Engineer: The target is the modulator protein RsbR from Bacillaceae, possibly just one domain of it.

Target sequence: MPYIQQEKLHAIRENILQRKEELAENKREDLAESHNIYTELTTFRLELLTTYADSLLMEKEAANEVMEQWGNNMANLLVDHGLPLNLALEEISHYRHVIGEIIKEEAKSNDFSFDAFYQIISHFNTIVDNAIQFVSKSYVKDYSEKINYAQYAIDELSVPVVRMTEEIGILPLVGDLDTKRAQHLMESALEKGSQYKLKWLILDLSAVPIIDTMVADQLFKVIAGLQLLGIEVFISGIRPEIAQTMVSLGIKTEEIRSFSSLHQAVQYTNLFTRSLI

Starting binder: SEESEESEEELERLSKIFDKEFDFLKNLKKELKEENGDDDDDDINKIIVKALKLLFKPYTIFLEAI

This is the structural model for those sequences.
């Protein structure tokens, strides 16, 4: 927390809190699915605005705790109603813009220096980045748990494709990945990718510590199959051990876009399906 | 061990067969799309998914055998 900006941050917080009910009620709903949860969304919008405002003045660990709680609760709401992750991302982005305008108003009214304005905006953008990280992480976790319960009666080896949007899917790979499990999981990816008409699929390897060369070969053959179906594949969470295995197989990592984390992959793919930044 | 080495050799053989059949499938999709145009993309992809499952079937059979 920037100590030299505390008076400015306090003024911004109070501006947000005084206006939060107006700001939460003025957002128009563009997605038909959000009408089913309109009352709940209004509550979460007020909580997001309050959490944004309070986080400006909080210690880093305390700010992360309240934002993580918001992200967990928002993710739970979306998963319970079968709604896509991008609803939460749109809320986060909308109120980033709204609060950015409030910061601009305060900067003009109180004649902030350029450095003070930059420090405050940069600080706020870190808070926004954390919101994205927490809700995305919780959504994938909750969605995977929900689908695993439903699939126990069918085939417990299947890992469901988590739909982020109509065209973007996430395939979370968890635990030890042998050739048999890799085959079952990837056959499901081919079928669901075609059925959902996905344009993009994120393979999240963050929970996979290592893979052997036979498993890696199978994985990249399935990626080739997905690409043949017109689905662009991204990889997230590549650990050094996995990167080494890819090199040893002659797989060029430059030919498949990869990200160090799931939330970075989500942010990147979000640019393709929306006209917004 | 000999059993482990034989399993790796069989998987390498299956991998080479897959690559050859996959190249054929790429050409088939291209020809189907040229003959039918963009109107049948969903139907073509259903055919391709079935073909891909068949290409992966030898791995499933082999893994169940060991």
């Amino acid at each position: 927390m920037p100590y030299i900006q505390q008076e400015k941050l306090h003024a911004i917080r109070e501006n947000i809190l005084q206006r939060k009910e107006e700001l939460a009620e003025n957002k128009r709903e563009d997605l038909a699915e959000s009408h089913n949860i309109y009352t709940e969304l209004t509550t979460f919008r007020l909580e997001l605005l309050t959490t944004y405002a309070d986080s400006l003045l909080m210690e880093k660990e305390a700010a992360n705790e309240v934002m993580e709680q918001w992200g967990n609760n928002m993710a739970n709401l979306l998963v319970d109603h079968g709604l896509p992750l991008n609803l939460a991302l749109e809320e986060i982005s909308h109120y980033r813009h709204v609060i950015g305008e409030i910061i601009k108003e305060e900067a003009k009214s109180n004649d902030f220096s350029f450095d003070a304005f930059y420090q405050i905006i940069s600080h706020f953008n870190t808070i926004v980045d954390n919101a994205i990280q927490f809700v995305s992480k919780s959504y994938v976790k909750d969605y995977s748990e929900k689908i695993n319960y439903a699939q126990y009666a069918i085939d417990e080896l299947s890992v469901p494709v988590v739909r982020m949007t109509e065209e973007i899917g996430i395939l979370p790979l968890v635990g030890d990945l042998d050739t048999k499990r890799a085959q079952h999981l990837m056959e499901s990816a081919l079928e669901k990718g075609s059925q959902y008409k996905l344009k993009w699929l994120i393979l999240d390897l963050s929970a996979v510590p290592i893979i052997d060369t036979m498993v890696a070969d199978q994985l990249f053959k399935v990626i080739a199959g997905l690409q043949l179906l017109g689905i662009e594949v991204f990889i997230s969470g590549i650990r050094p051990e996995i990167a080494q295995t890819m090199v040893s197989l002659g797989i060029k990592t430059e030919e498949i876009r990869s990200f160090s984390s799931l939330h970075q992959a989500v942010q990147y793919t979000n640019l393709f399906t929306r006209s917004l930044i | 061990s000999e059993e482990s080495e034989e399993s790796e050799e069989e998987l390498e053989r299956l991998s080479k067969i897959f690559d050859k059949e996959f190249d054929f499938l790429k050409n088939l999709k291209k020809e189907l799309k040229e003959e039918n145009g963009d109107d049948d993309d969903d139907d073509i992809n259903k055919i391709i998914v079935k073909a891909l499952k068949l290409l992966f079937k030898p791995y499933t059979i082999f893994l169940e055998a060991i």

Analyst: The structures and binding outcomes here are all computer predictions, not measurements.

Engineer: What happens if the binder gets F to Y at position 22, L to R at 52 and L to M at 63?

Analyst: Predicted binding is greatly reduced, with no reliable pose. Originally, F22 in the first helix rests on target A224, G225 and L228. In the second helix, L52 covers target L190, G225 and L229, and L63 meets T179 and K180. Putting arginine's charge among leucines is a plausible cause, though the mutations can't be separated.

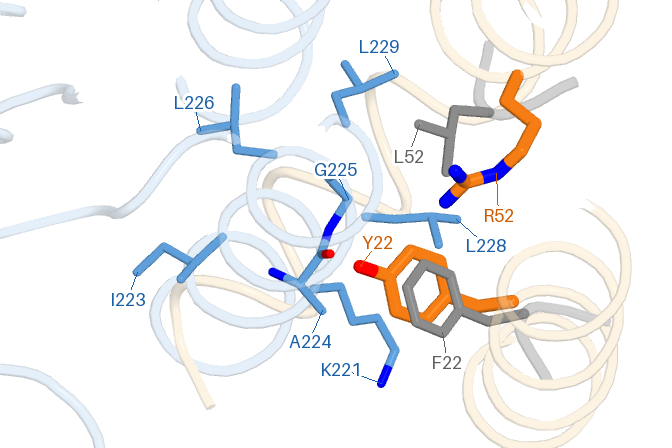
F to Y at 22 and L to R at 52, overlaid on the earlier pose near target A224, G225, L228 and L229, with old side chains gray, new ones orange and target residues blue. The close-ups each come from a single predicted structure, whose polar contacts are dashed; a bond that most other predictions lack is treated as absent in the text.

Engineer: How about K to V at 29, V to K at 49 and L to D at 63?

Analyst: The calculation strongly disfavors this mutant and cannot place it confidently. Binder K29 normally hydrogen-bonds to the backbone of target L228, which a valine side chain cannot do. Charges also replace V49, against target L229, and L63. Any of these could be responsible.

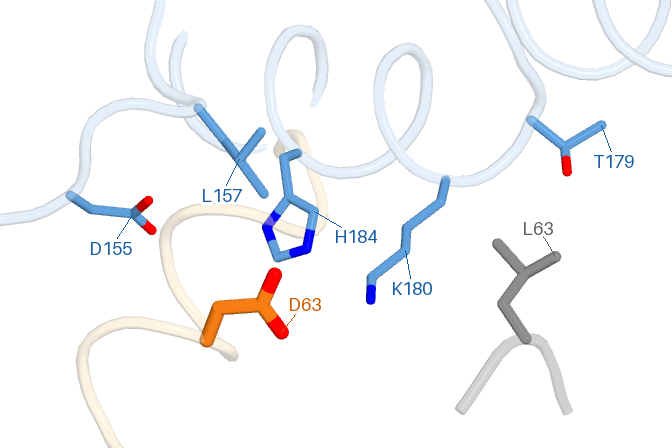
L to D at 63, overlaid on the earlier pose near target T179 and K180.

Engineer: And L to F at 11 with L to Y at 63?

Analyst: Computed binding goes up, making this the best design so far. Binder L11 touched target M214, and F11 reaches D217 too. Y63 keeps target T179 and trades K180 for Q183 and Q218, while binder E8 loses M214. The larger rings may cover more surface, but neither can be credited alone.

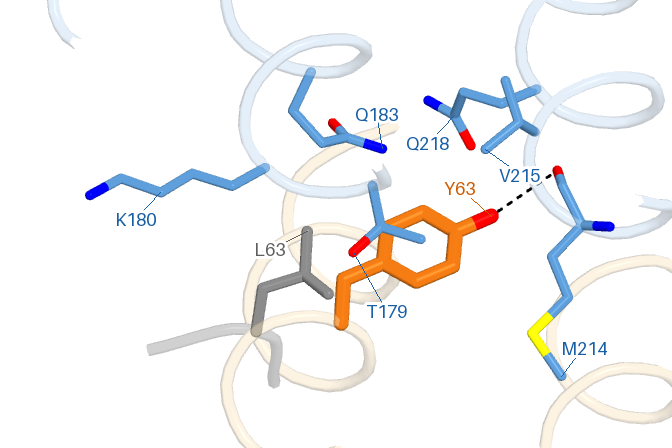
L to Y at 63, with target T179, K180, Q183 and Q218.

Engineer: On that background, what about L to I at 52, K to E at 53 and F to Q at 62?

Analyst: They are predicted to destabilize the complex severely, leaving no dependable pose. Binder K53 had a salt bridge to target E191, so glutamate could turn attraction into repulsion. Isoleucine may also fit less well than L52 against target G225 and L229. Binder F62 had no consistent contact.

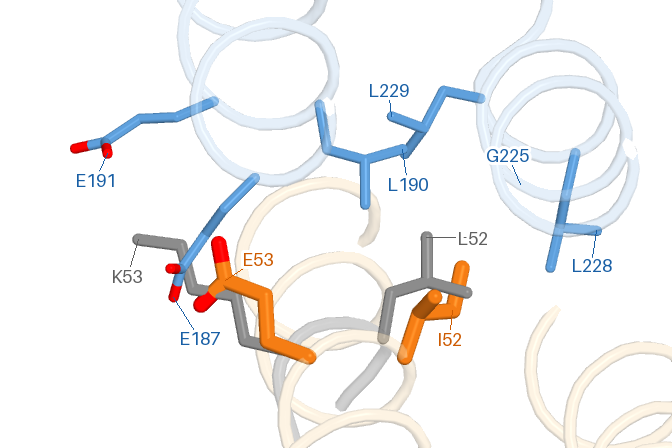
L to I at 52 and K to E at 53, overlaid on the earlier pose near target L190, E191, G225 and L229.

Engineer: What do V to A at 49 and K to V at 53 do?

Analyst: Predicted binding falls steeply, and the binder's placement is uncertain. Alanine offers target L229 less surface, and valine cannot pair with target E191. This mutant alone doesn't tell us which matters.

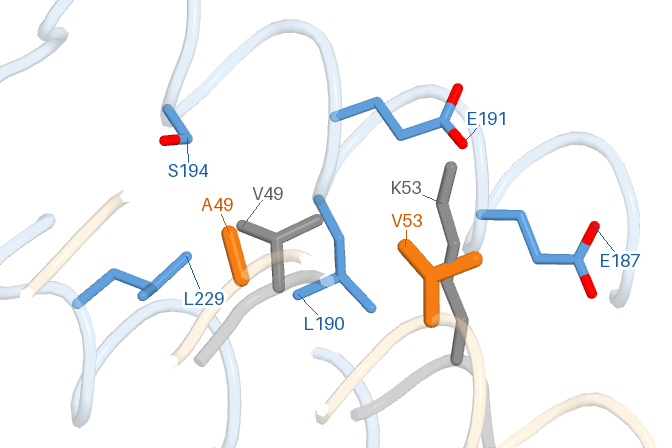
V to A at 49 and K to V at 53, with target L190, E191 and L229.

Engineer: Suppose we take F to K at 24, D to Y at 42 and Y back to L at 63?

Analyst: The calculation favors it, so it becomes the best design so far. Binder position 24 has no lasting target contact either way. Y42 lies against target K197 without aspartate's salt bridge. L63 keeps target T179 and Q218 and swaps Q183 for M214, while binder T60 loses its hydrogen bond to Q183. These contacts don't explain the gain, though lysine may suit an exposed site better than phenylalanine.

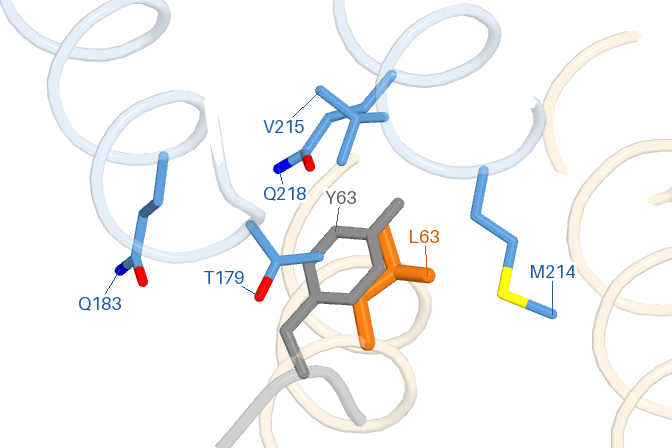
Y to L at 63, with target T179, Q183, M214 and Q218.

Engineer: What about F to Y at 11, F to D at 22 and I to E at 66?

Analyst: That is expected to hurt badly, and no trustworthy pose emerges. Binder F11 and I66, at the chain's end, both touched target M214, while F22 covered A224, G225 and L228. Each replacement is more polar, so together they probably weaken both hydrophobic patches.

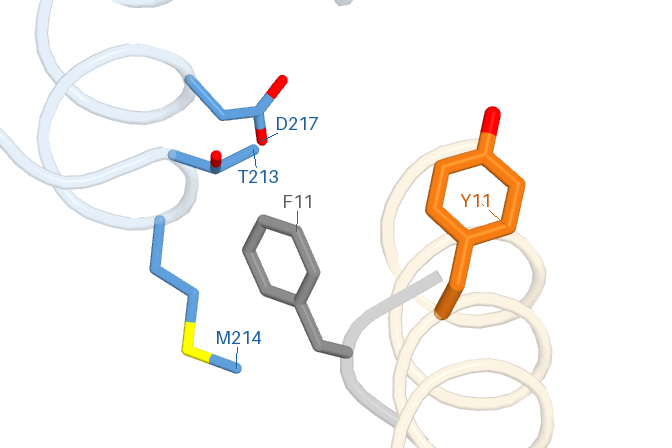
F to Y at 11, overlaid on the earlier pose near target T213, M214 and D217.

Engineer: And S to Q at 7 with V to A at 49?

Analyst: Predicted binding is improved, and both carry forward in the best design so far. Binder S7 had no stable contact, and Q7 only grazes target M214. A49 still meets target L229, while binder L52 loses L190 and K53 stops packing against E191. The gain has no clear source. Still, alanine is tolerated here, which casts suspicion on valine at 53 in the earlier pair, although the background differs.

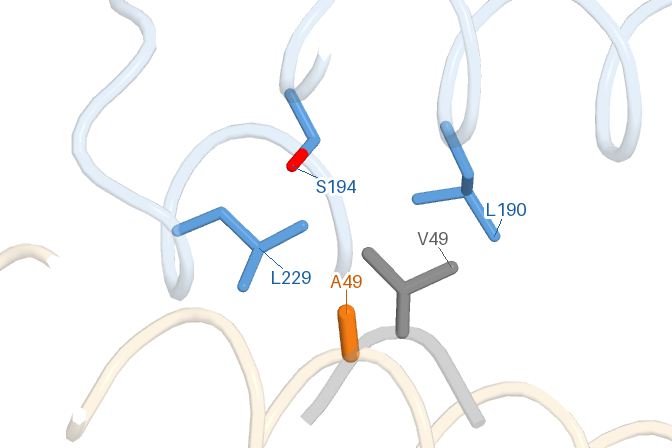
V to A at 49, with target L190, S194 and L229.

Engineer: What does P to E at 58 do by itself?

Analyst: It is predicted to stabilize the complex, giving a new best design so far. Neither residue makes steady contact with the target. Proline lacks a backbone amide hydrogen and strains helices, so its removal probably lets the second helix settle differently. Binder F11 gains target T213, K53 gains L190, and F56 exchanges K221 for A182. Binder L25 loses L228, and Y59 loses a hydrogen bond to Q218's backbone.

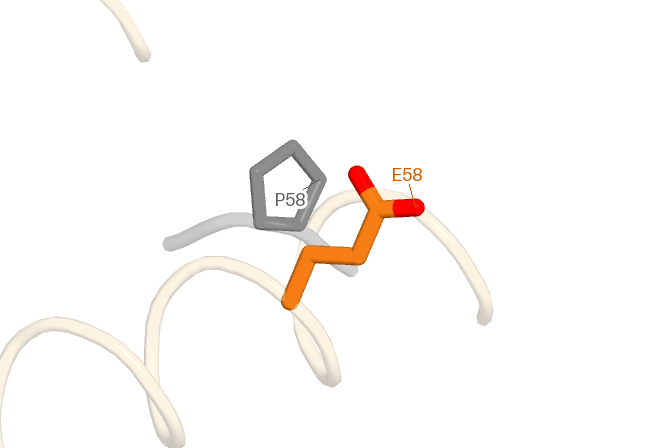
P to E at 58, with no target residue close enough to draw.

Engineer: How does F to Y at 22 fare alongside Y to E at 59?

Analyst: Computed binding goes down sharply. Binder Y59 hydrogen-bonded to target D217 and lay against Q218 and K221. E59 forms a salt bridge with K221 but brings negative charge close to D217. Binder S15 loses its hydrogen bond to D217, and D19 its salt bridge to K221, suggesting a disrupted polar network. Y22 gains a hydrogen bond to the backbone of target A224 but leaves G225. Both mutants with Y22 do poorly, though it never appears alone.

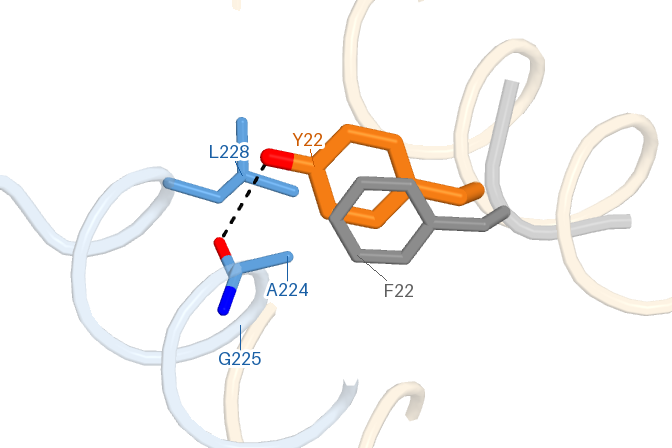
F to Y at 22, with target A224, G225 and L228.

Engineer: What about D to E at 39 and K to R at 57?

Analyst: Predicted binding is essentially unchanged, so neither is kept. Binder position 39 is in a loop, with no regular target contact. R57 touches target Q183 as lysine did and adds a salt bridge to E187. Water may compete with that pairing, leaving little net benefit.

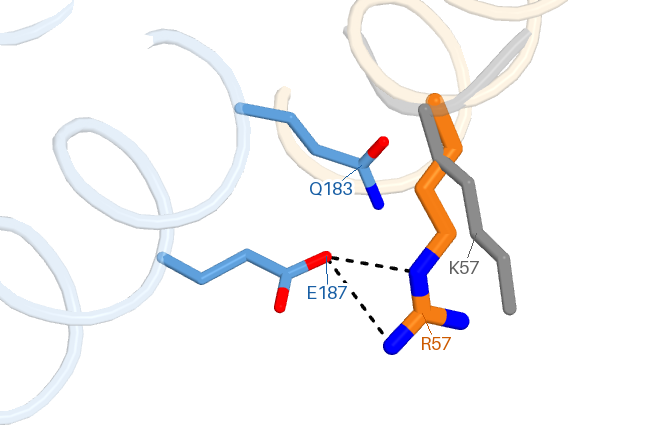
K to R at 57, with target Q183 and E187.

Engineer: And E to A at 34 with D to E at 39?

Analyst: The calculation is about indifferent, and the best design so far stays. Neither binder position engages the target before or after, which fits that result. Binder F56 merely shifts from target A182 to K221.

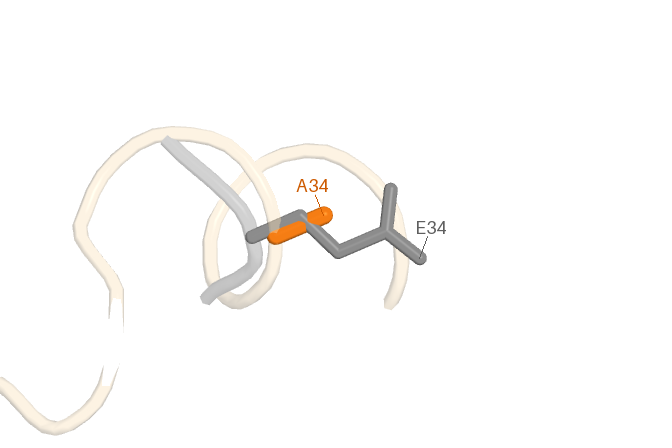
E to A at 34, with no target residue near enough to show.

Engineer: What comes of S to V at 15 and L to A at 63?

Analyst: The pair is heavily disfavored by the calculation. Binder S15 hydrogen-bonded to target D217 and K221, whereas valine, lacking a hydroxyl, only brushes them. A63 keeps target M214 but falls short of T179 and Q218. Either loss could account for the drop.

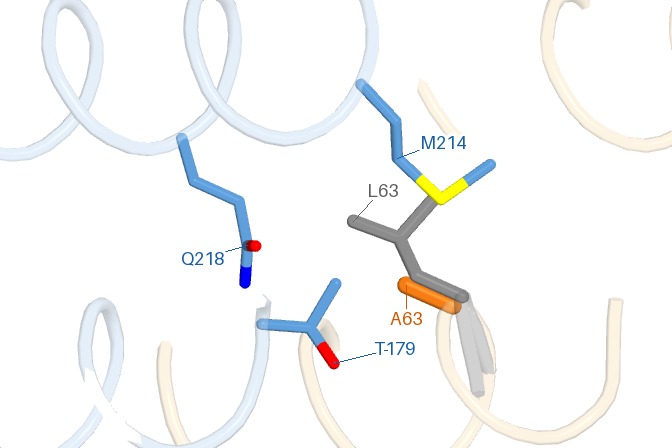
L to A at 63, with target T179, M214 and Q218.

Engineer: How about F to L at 18 and E to A at 64?

Analyst: Predicted binding is much reduced. Binder L18 still lies against target K221, but A64 loses glutamate's hydrogen bond to T179. Binder F22 also moves off target G225 and L228 toward K221, and K29 stops packing on L228. The smaller residue at 18 may let the first helix slip, though the lost hydrogen bond could matter too.

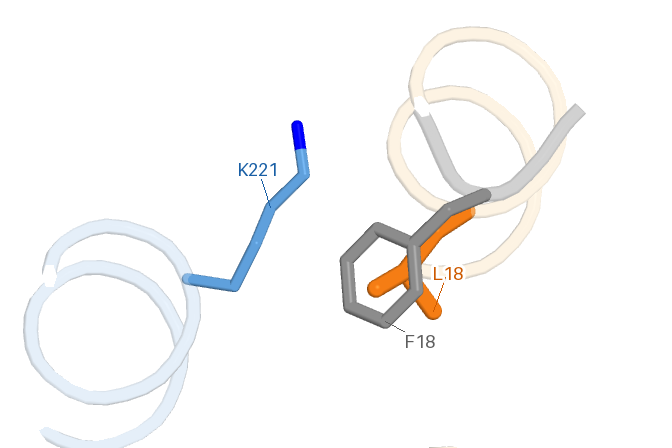
F to L at 18, with target K221.

Engineer: And K to V at 26 with K to R at 53?

Analyst: Computed binding holds about level, so these aren't adopted. Binder V26 touches target L228 and R53 touches L190, just as the lysines did. Nonpolar contact apparently suffices at 26, while arginine preserves length and charge at 53.

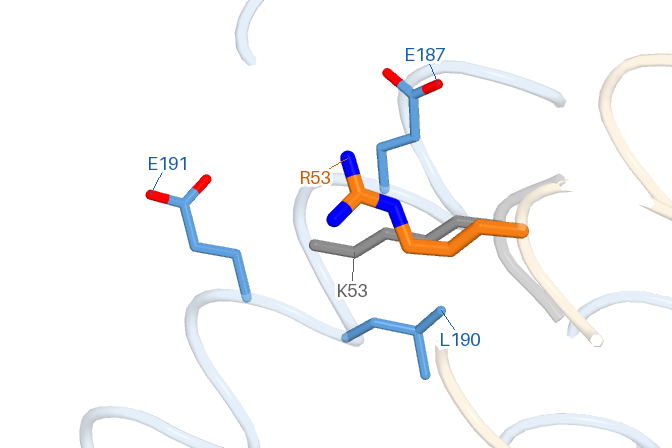
K to R at 53, with target E187, L190 and E191.

Engineer: Which design comes out on top?

Analyst: The one combining S to Q at 7, L to F at 11, F to K at 24, D to Y at 42, V to A at 49 and P to E at 58. Its predicted binding is far better than the start's, with a confidently modelled interface.

Final binder: SEESEEQEEEFERLSKIFDKEFDKLKNLKKELKEENGDDDDYDINKIIAKALKLLFKEYTIFLEAI

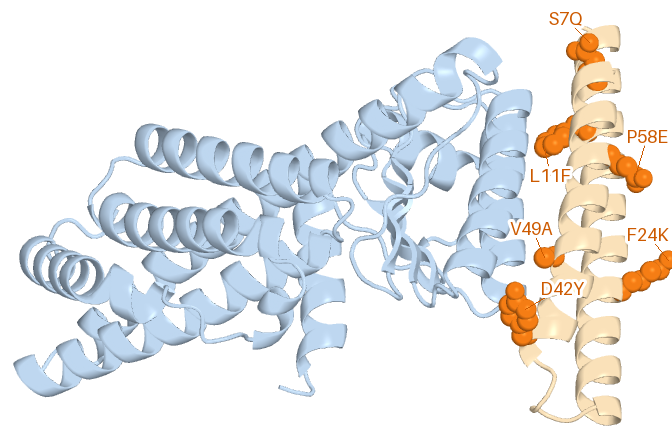
The whole final complex, with the target pale blue, the binder pale orange and side chains that differ from the start as orange spheres.

Engineer: So what does this target want from a binder?

Analyst: The predictions favor hydrophobic cover in two areas. Binder F22, I48, L52 and a small nonpolar residue at 49 cover the target's A224, G225, L228 and L229, while F11, L63 and I66 gather around M214. Between them, aromatic F18 lies on target K221, and F56 spans A182, M186 and V222.

They also favor specific polar partners: binder S15 and Y59 for target D217, S15 and D19 for K221, K29 for L228's backbone, T60 for Q218 and E64 for T179. Position 53 suits a long, positive side chain, and 58 does better with glutamate than proline.

The calculations argue against putting charges on the hydrophobic patches, placing an acid beside target D217, shrinking binder 18 or 63, and removing the hydroxyl at 15. Those cautions are inferences from combined mutations, since only the proline replacement appears alone.